Replacing residues in a minibinder against a DUF1878 family protein from Bacillaceae

Target sequence: MEKLKVNAMEGNSSMDEFIGRIEKIEYYQTLLLKMVEEDHMPFYQMVIKEQLSKEDVDEILSICEKLSIKLEEQKAEGLLVFTPLLIEFSKTIQFKMNVKDTVTAMLKQQMYTPLMEEFMKLLK

Starting binder sequence: NSIEEIIDLIDRQFREIESLERELADMMRGDPGRAEFLENLREAIESLRAELEALRAKVDRLRAARAQ

A model of the two together, with the target as the first chain:
């Protein structure tokens, strides 16, 4: 990764795209290795099938982390319905992946489980 | 995650690598002024292919073990 970025000093839109494709393969190899070592990784499978970049996934995971913290704070305040959190999540991911499919896959992969369980209740 | 689904995803990466290799070969013929930079990219792609081949061999062994 870092080697390719250093060597991209001549960068233009076409070369940046080419390097990005190389970077995706490197990223997907790390995901595939995890999928071989561990069962039940449908979210990583979706990432590769939908051709999301590492940056796309990092953004998704970042919003999940933020919303998980908000969920625990709101539960401590006594709230029982978390529709605004789902709306914020949906805004972040709707143009990258189907919202319900993503929640389903993350739940099956045991990612952010308390948050994904609340989202699933709202999505039915 | 069936092992067959993982194999399919690996095979997709091999096809993408083949495409990148062809495109890079064309770039090297068309732009000799960037030869050192393009050679670095070629070496990176070769490394990724080698890693993917190792991963594919691991997956093939796992498939064979499950058939037991």
């Amino acid at each position: 990764m870092e080697k390719l970025k250093v060597n991209a000093m001549e960068g233009n839109s076409s070369m940046d795209e080419f390097i990005g494709r190389i970077e995706k393969i490197e990223y997907y190899q790390t995901l595939l290795l995890k999928m071989v070592e561990e069962d039940h990784m449908p979210f990583y499978q979706m990432v590769i099938k939908e051709q999301l970049s590492k940056e796309d996934v990092d953004e998704i995971l970042s919003i999940c982390e933020k919303l998980s913290i908000k969920l625990e704070e709101q539960k401590a305040e006594g709230l029982l319905v978390f529709t605004p959190l789902l709306i914020e999540f949906s805004k972040t991911i709707q143009f990258k992946m189907n919202v319900k499919d993503t929640v389903t896959a993350m739940l099956k992969q045991q990612m952010y489980t308390p948050l994904m369980e609340e989202f699933m209740k709202l999505l039915k | 995650n069936s092992i067959e689904e993982i194999i399919d995803l690996i095979d997709r990466q091999f096809r993408e690598i083949e495409s990148l290799e062809r495109e890079l070969a064309d770039m090297m013929r068309g732009d000799p002024g960037r030869a050192e930079f393009l050679e670095n990219l070629r070496e990176a792609i070769e490394s990724l292919r080698a890693e993917l081949e190792a991963l594919r061999a691991k997956v093939d062994r796992l498939r064979a073990a499950r058939a037991q």

All structures and binding effects described here are predicted by computation, not measured in a laboratory.

1. Benchmarked against the starting design, the variant with E5P, L9H and K58E ranks far lower for predicted binding and has no reliable placement on the target. Originally, in the binder's first helix, Glu5 hydrogen-bonds to target Gln45 and Leu9 rests against target Leu32, Gln45 and Ile48. Second-helix Lys58 meets target Val36. Proline can disrupt a helix, histidine suits a greasy patch poorly, and glutamate reverses a charge, so any could contribute.

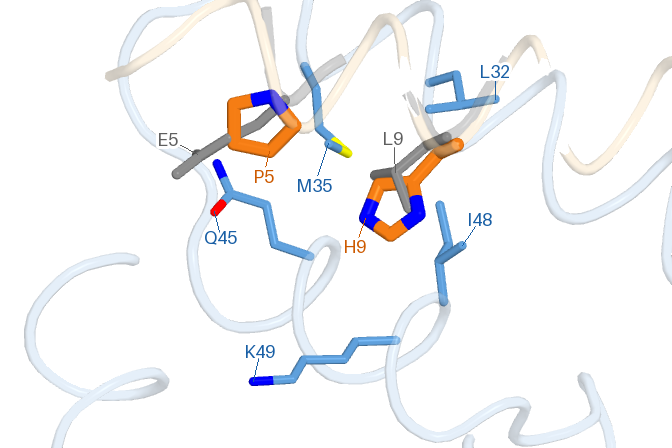
L9H and E5P near target Leu32, Gln45 and Ile48, with old side chains gray, new ones orange and target residues blue. Throughout, dashed lines are the polar contacts of just the one model drawn; the description keeps to bonds found in a majority of the models.

2. With Q13I, S19N, L20I and K58E, the binder is predicted to bind much less avidly, again without a dependable arrangement. In the starting binder, Gln13 lies against target Tyr28, Ser19 hydrogen-bonds to target Arg21, and Leu20 fits among target Phe18, Arg21 and Ile22. Isoleucine branches closer to the backbone and may fit there less well, though the recurring K58E is also suspect.

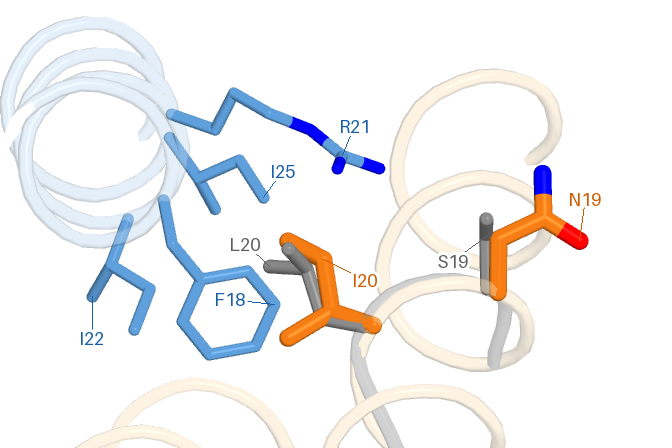
L20I and S19N beside target Phe18, Arg21 and Ile22.

3. Under S2Y and L62V, computed affinity goes up, and both replacements are carried forward. Binder Ser2 has no lasting contact, whereas Tyr2 lies against target Met35 and His40 and hydrogen-bonds to the backbone of target Met35 and Met41. Binder residue 62 only grazes target Val36 either way. The tyrosine is therefore the likelier source of the gain, its ring covering surface while its hydroxyl can reach the backbone.

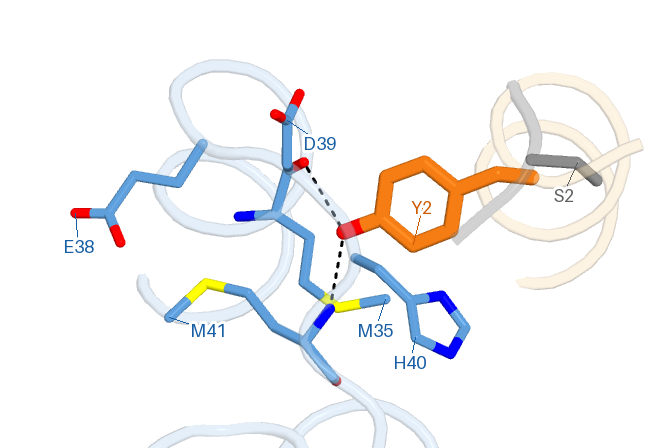
S2Y beside target Met35, His40 and Met41.

4. Against the best design so far, the variant with I10N, L41A and L48V ranks about equally for predicted binding and is not kept. Binder Asn10 retains little contact with target Leu32, Ala41 withdraws from the patch around target Phe18, and Val48 loses target Ile22. These positions seem to tolerate trimming, perhaps helped by binder Phe37 newly reaching target Ile19.

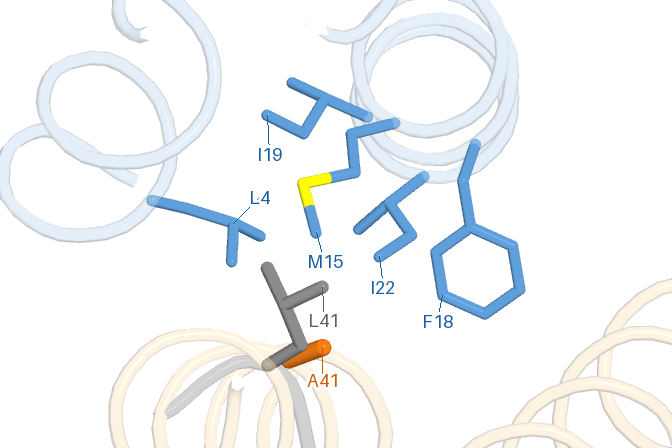
L41A near target Leu4, Phe18, Ile19 and Ile22.

5. With Y2L, E5M, L9M and L20E, the modelled binder holds the target far less avidly and shifts position. Binder Leu2 cannot make tyrosine's hydrogen bonds, Met5 loses the bond to target Gln45, and Met9 only brushes target Tyr28 and Ile48. Binder Glu20 gains a salt bridge to target Arg21 but gives up target Ile22. The new charge pair apparently cannot offset these losses.

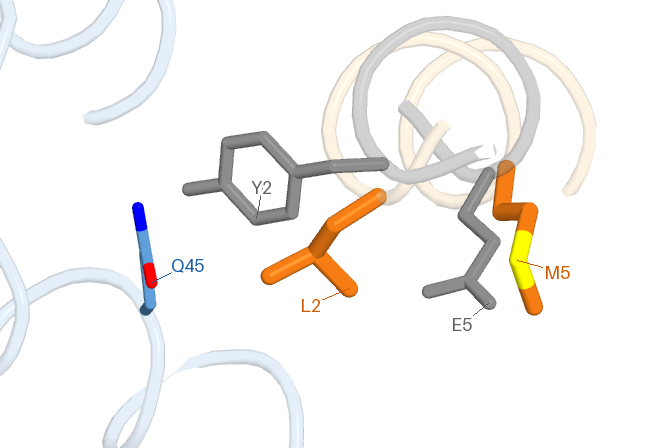
Y2L and E5M near target Gln45, with the old binder laid onto the new pose.

6. Under I45W, E51N and L55H, all in the second helix, predicted affinity goes down. Binder Ile45 sits against target Phe18 and Ile22, but the bulkier Trp45 only skims Ile22. Binder Asn51 keeps little contact with target Gln29. Binder His55 hydrogen-bonds to that glutamine's backbone but leaves target Leu32. Lost hydrophobic contact plausibly outweighs the added bond.

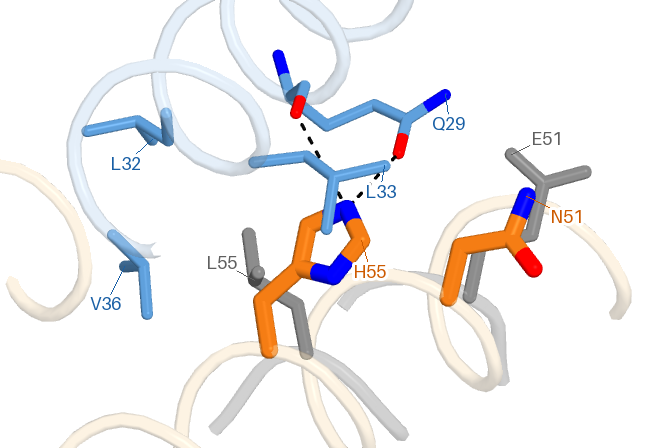
L55H and E51N beside target Gln29, Leu32 and Leu33.

7. The variant with Q13R, L24Y, L41S and I45V ranks about level with the best design so far for predicted binding and is set aside. Binder Arg13 still meets target Tyr28, and Val45 keeps target Phe18 and Ile22. Binder Ser41 retains only Phe18, which Tyr24 scarcely reaches. Elsewhere, binder Glu16 loses its salt bridge to target Arg21, while Leu20 gains target Ile25, so small changes may cancel.

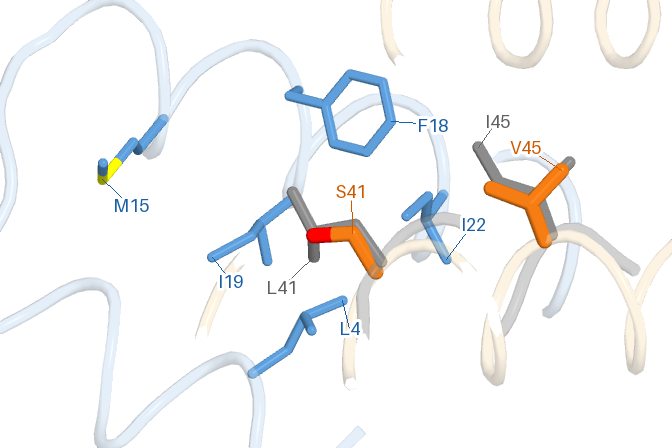
L41S and I45V near target Phe18, Ile19 and Ile22.

8. With A44R, L52M and V59A, the binder is expected to bind more avidly, and this becomes the best design so far. In the second helix, Ala44 touches target Leu4, whereas Arg44 lays its long chain against target Ile22 and forms a salt bridge with target Glu26. Binder Met52 and Ala59 keep their predecessors' partners, target Gln29 and Val36 respectively. Arginine offers the clearest explanation, though it is not tested alone.

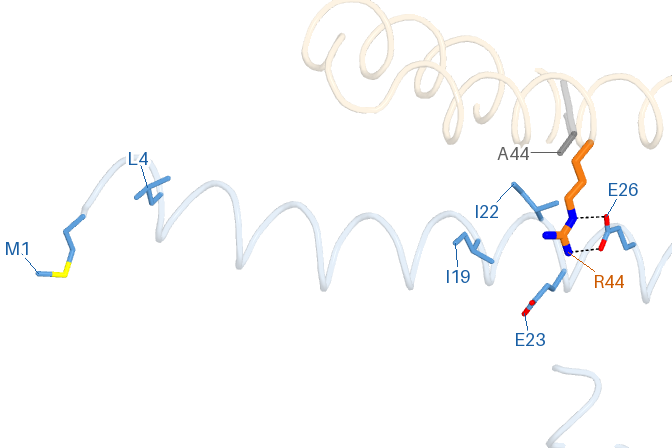
A44R beside target Leu4, Ile22 and Glu26.

9. Under Y2F, E5P, L20F and L24I, modelled affinity falls. Binder Phe2 lacks tyrosine's hydroxyl, loses the backbone hydrogen bonds and touches only target Asp39. Binder Pro5 gives up the bond to target Gln45. Binder Phe20 and Ile24 keep their partners, including target Phe18, which points toward the lost polar contacts as the cause.

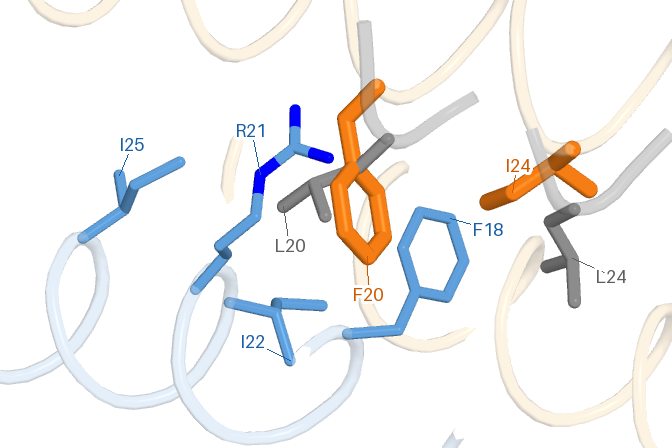
L20F and L24I beside target Phe18, Arg21 and Ile22.

10. Benchmarked against the best design so far, the variant with I6T, L24R, L48N and L55I ranks higher for predicted binding, and all its replacements are kept. Binder Asn48 preserves leucine's contacts with target Ile25 and Glu26 and adds hydrogen bonds to Glu26 and, through the backbone, to target Gln29. An amide plausibly suits this partly polar spot. Binder Thr6 and Arg24 retain target Met35 and Phe18 respectively, while Ile55 trades target Val36 for Gln29. The credit cannot be assigned to one replacement.

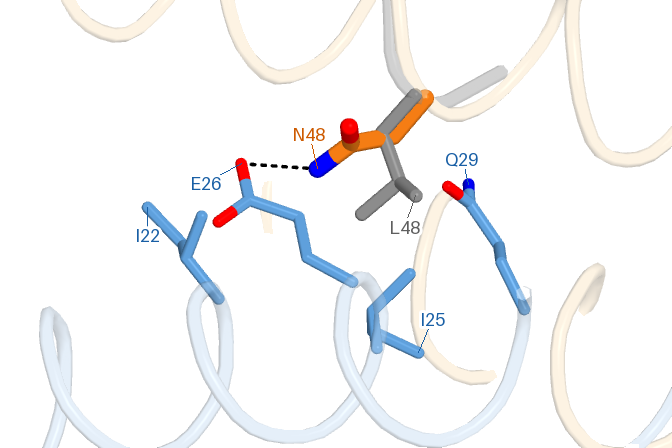
L48N beside target Ile25, Glu26 and Gln29.

11. With Y2A, Q13N, E23K and I45E, the binder is predicted to bind far less avidly, and its placement becomes uncertain. In the binder, Ala2 removes the tyrosine anchor, and Asn13 shortens a side chain that reaches target Ile25 and Tyr28. Binder Lys23 replaces a salt-bridge partner of target Arg21 with a like charge, and Glu45 puts an acid where isoleucine meets target Ile22. Each could be costly.

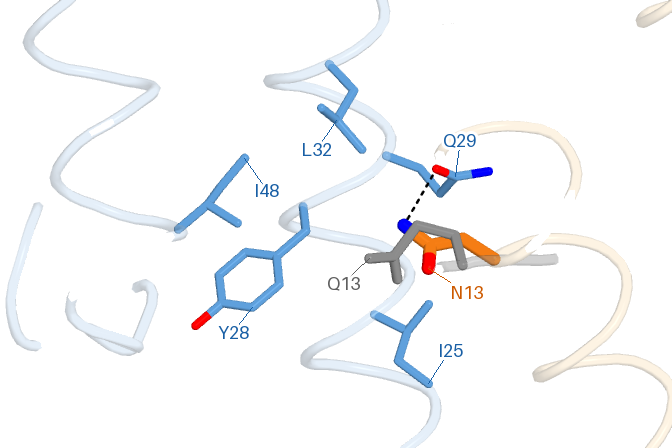
Q13N near target Ile25 and Tyr28.

12. Under L20Q, R24M and I45K, computed affinity drops steeply, and the binder moves. Binder Gln20 hydrogen-bonds to target Arg21, but both it and Lys45 lose target Ile22, and Tyr2 loses its bond to the backbone of target Met35. Binder Met24 adds contacts with target Ser14 and Met15. Pulling hydrophobic side chains away from Ile22 may be what unsettles the complex.

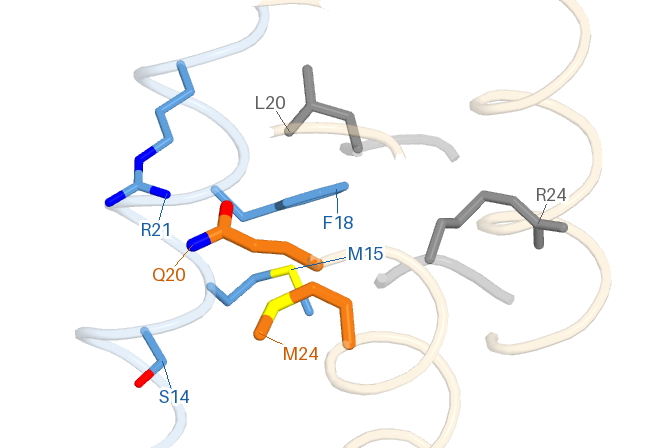
L20Q and R24M near target Met15, Phe18 and Arg21, with the old binder laid onto the new pose.

13. The variant with E5S and S19Y ranks far below the best design so far for predicted binding. Binder Ser5, much shorter than glutamate, loses the hydrogen bond to target Gln45. Binder Tyr19 finds no stable partner, but Ser19 has only a glancing contact with target Arg21 to lose. Binder Tyr2 also slips off target Met41. The Glu5 bond is the leading suspect, although the contacts hardly explain so large a drop.

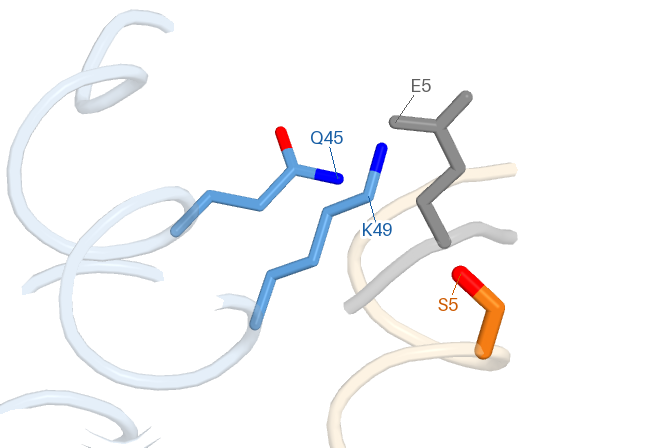
E5S near target Gln45 and Lys49.

14. With I45L and I55L, the binder is expected to bind much as before, so neither is kept. Binder Leu45 still meets target Ile22, and Leu55 keeps target Leu32 and Leu33 while exchanging Gln29 for Val36. Both sites seem to accept either of these similarly sized hydrophobic side chains.

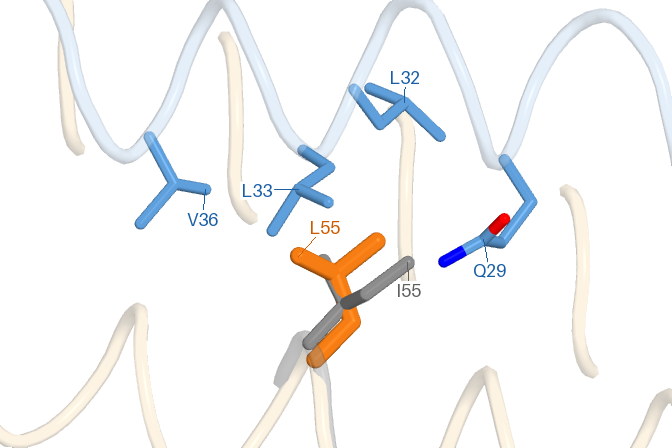
I55L beside target Gln29, Leu32, Leu33 and Val36.

15. Under F37P and I55L, predicted affinity holds roughly steady, and the best design so far stands. Binder Pro37 gives up phenylalanine's contact with target Met15, but neighboring Leu38 takes it over, which may explain the tolerance. Binder Leu55 again covers target Leu32, Leu33 and Val36.

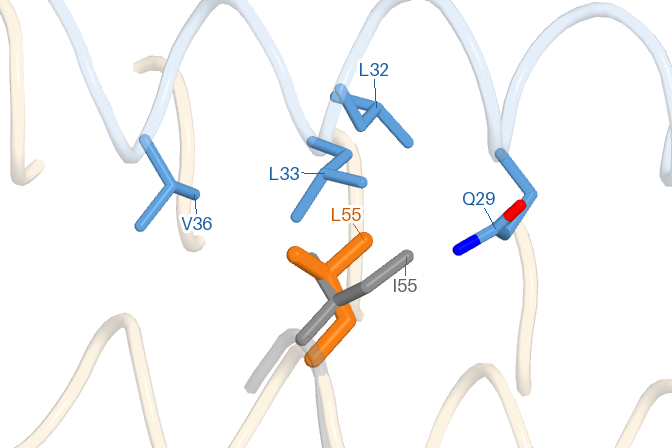
I55L near target Leu32, Leu33 and Val36.

16. Against the best design so far, the variant with D8E, R24N, E43R and N48L ranks far lower for predicted binding. Binder positions 8 and 43 have no persistent contacts before or after. Binder Asn24 leaves target Phe18 for Met9, and Leu48 cannot hydrogen-bond to target Glu26. Farther away, binder Tyr2 loses its bond to target Met35. Since earlier designs accommodate Leu48, that reversal may be only part of the cause.

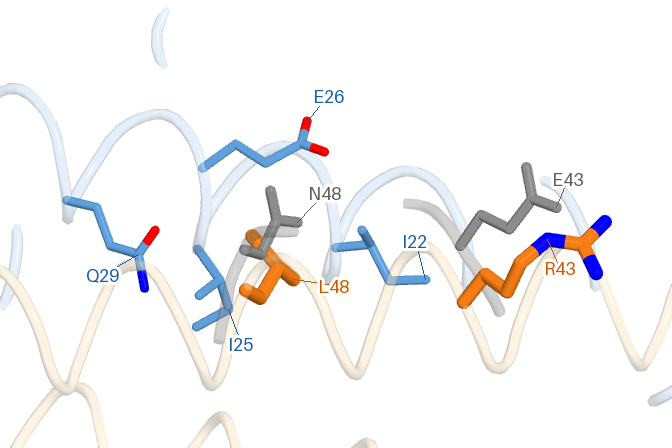
N48L and E43R near target Ile25, Glu26 and Gln29.

17. With I55Y, K58M and V62L, the modelled binder holds the target much less avidly. Binder Tyr55 loses target Leu32, as histidine does here, suggesting that rings fit poorly. Uncharged binder Met58 forfeits lysine's salt bridge to target Glu37, and binder Glu5 loses its bond to target Gln45. Closer contact between binder Leu62 and target Val36 does not compensate.

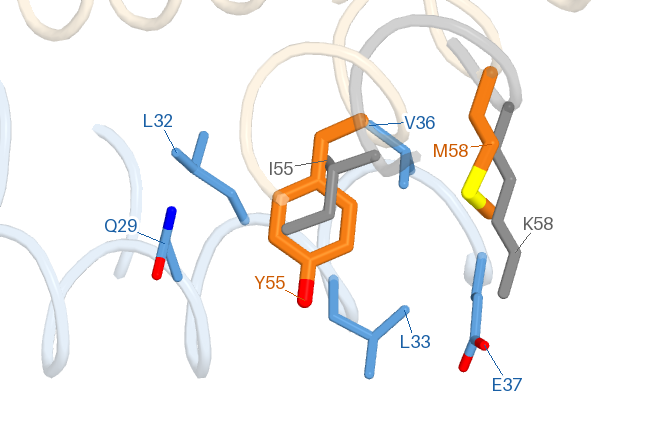
I55Y and K58M beside target Leu32, Leu33, Val36 and Glu37.

18. Under L20T and R66N, predicted affinity goes down sharply, and the binder shifts. The smaller binder Thr20 keeps target Phe18 but loses Arg21 and Ile22. Near the end of the second helix, Asn66 cannot maintain arginine's salt bridge to target Asp39. Binder Tyr2 also loses its bond to target Met35. Either replacement might loosen the fit.

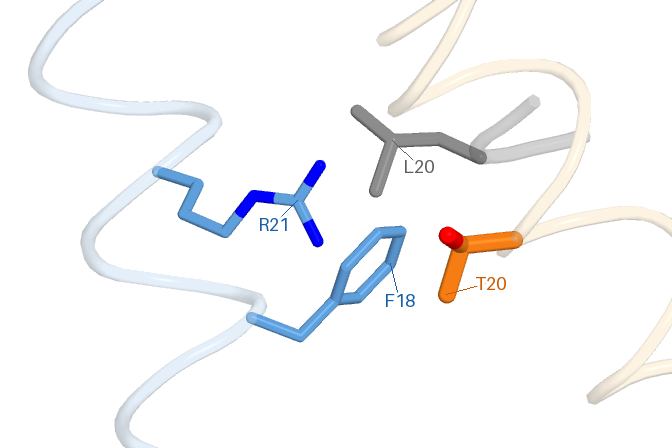
L20T near target Phe18 and Arg21, with the old binder laid onto the new pose.

The best design overall is variant 10, carrying S2Y, I6T, L24R, A44R, L48N, L52M, L55I, V59A and L62V. It ranks far above the start for predicted binding, with a confidently modelled interface.

Final binder sequence: NYIEETIDLIDRQFREIESLERERADMMRGDPGRAEFLENLRERIESNRAEMEAIRAKADRVRAARAQ

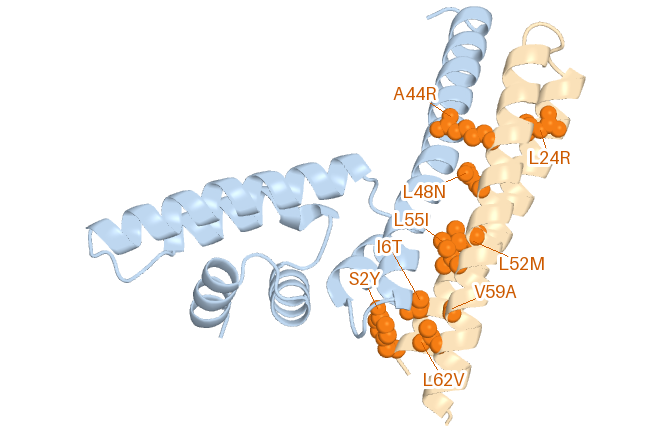
The final complex, with the target pale blue, the binder pale orange and side chains that differ from the start as orange spheres.

The predictions favor a binder that covers the target's hydrophobic helical surface and secures it with polar contacts. Binder position 2 appears to need tyrosine for the target backbone at Met35 and Met41, and position 5 glutamate for target Gln45. Leucine is favored at binder positions 9 and 20, facing target Ile48 and the Phe18–Ile22 patch respectively. Medium-sized aliphatic side chains suit binder position 45, against target Ile22, and position 55, against target Leu32 and Leu33. Binder Arg44 and Asn48 complement target Glu26, while Glu23, Lys58 and Arg66 pair with target Arg21, Glu37 and Asp39. Binder positions 10, 37 and 41 appear more forgiving.

The predictions disfavor polar side chains at binder position 20, charges at 45, rings at 45 or 55, and trading established hydrogen bonds for hydrophobic bulk. Because every variant combines replacements, these preferences remain inferences.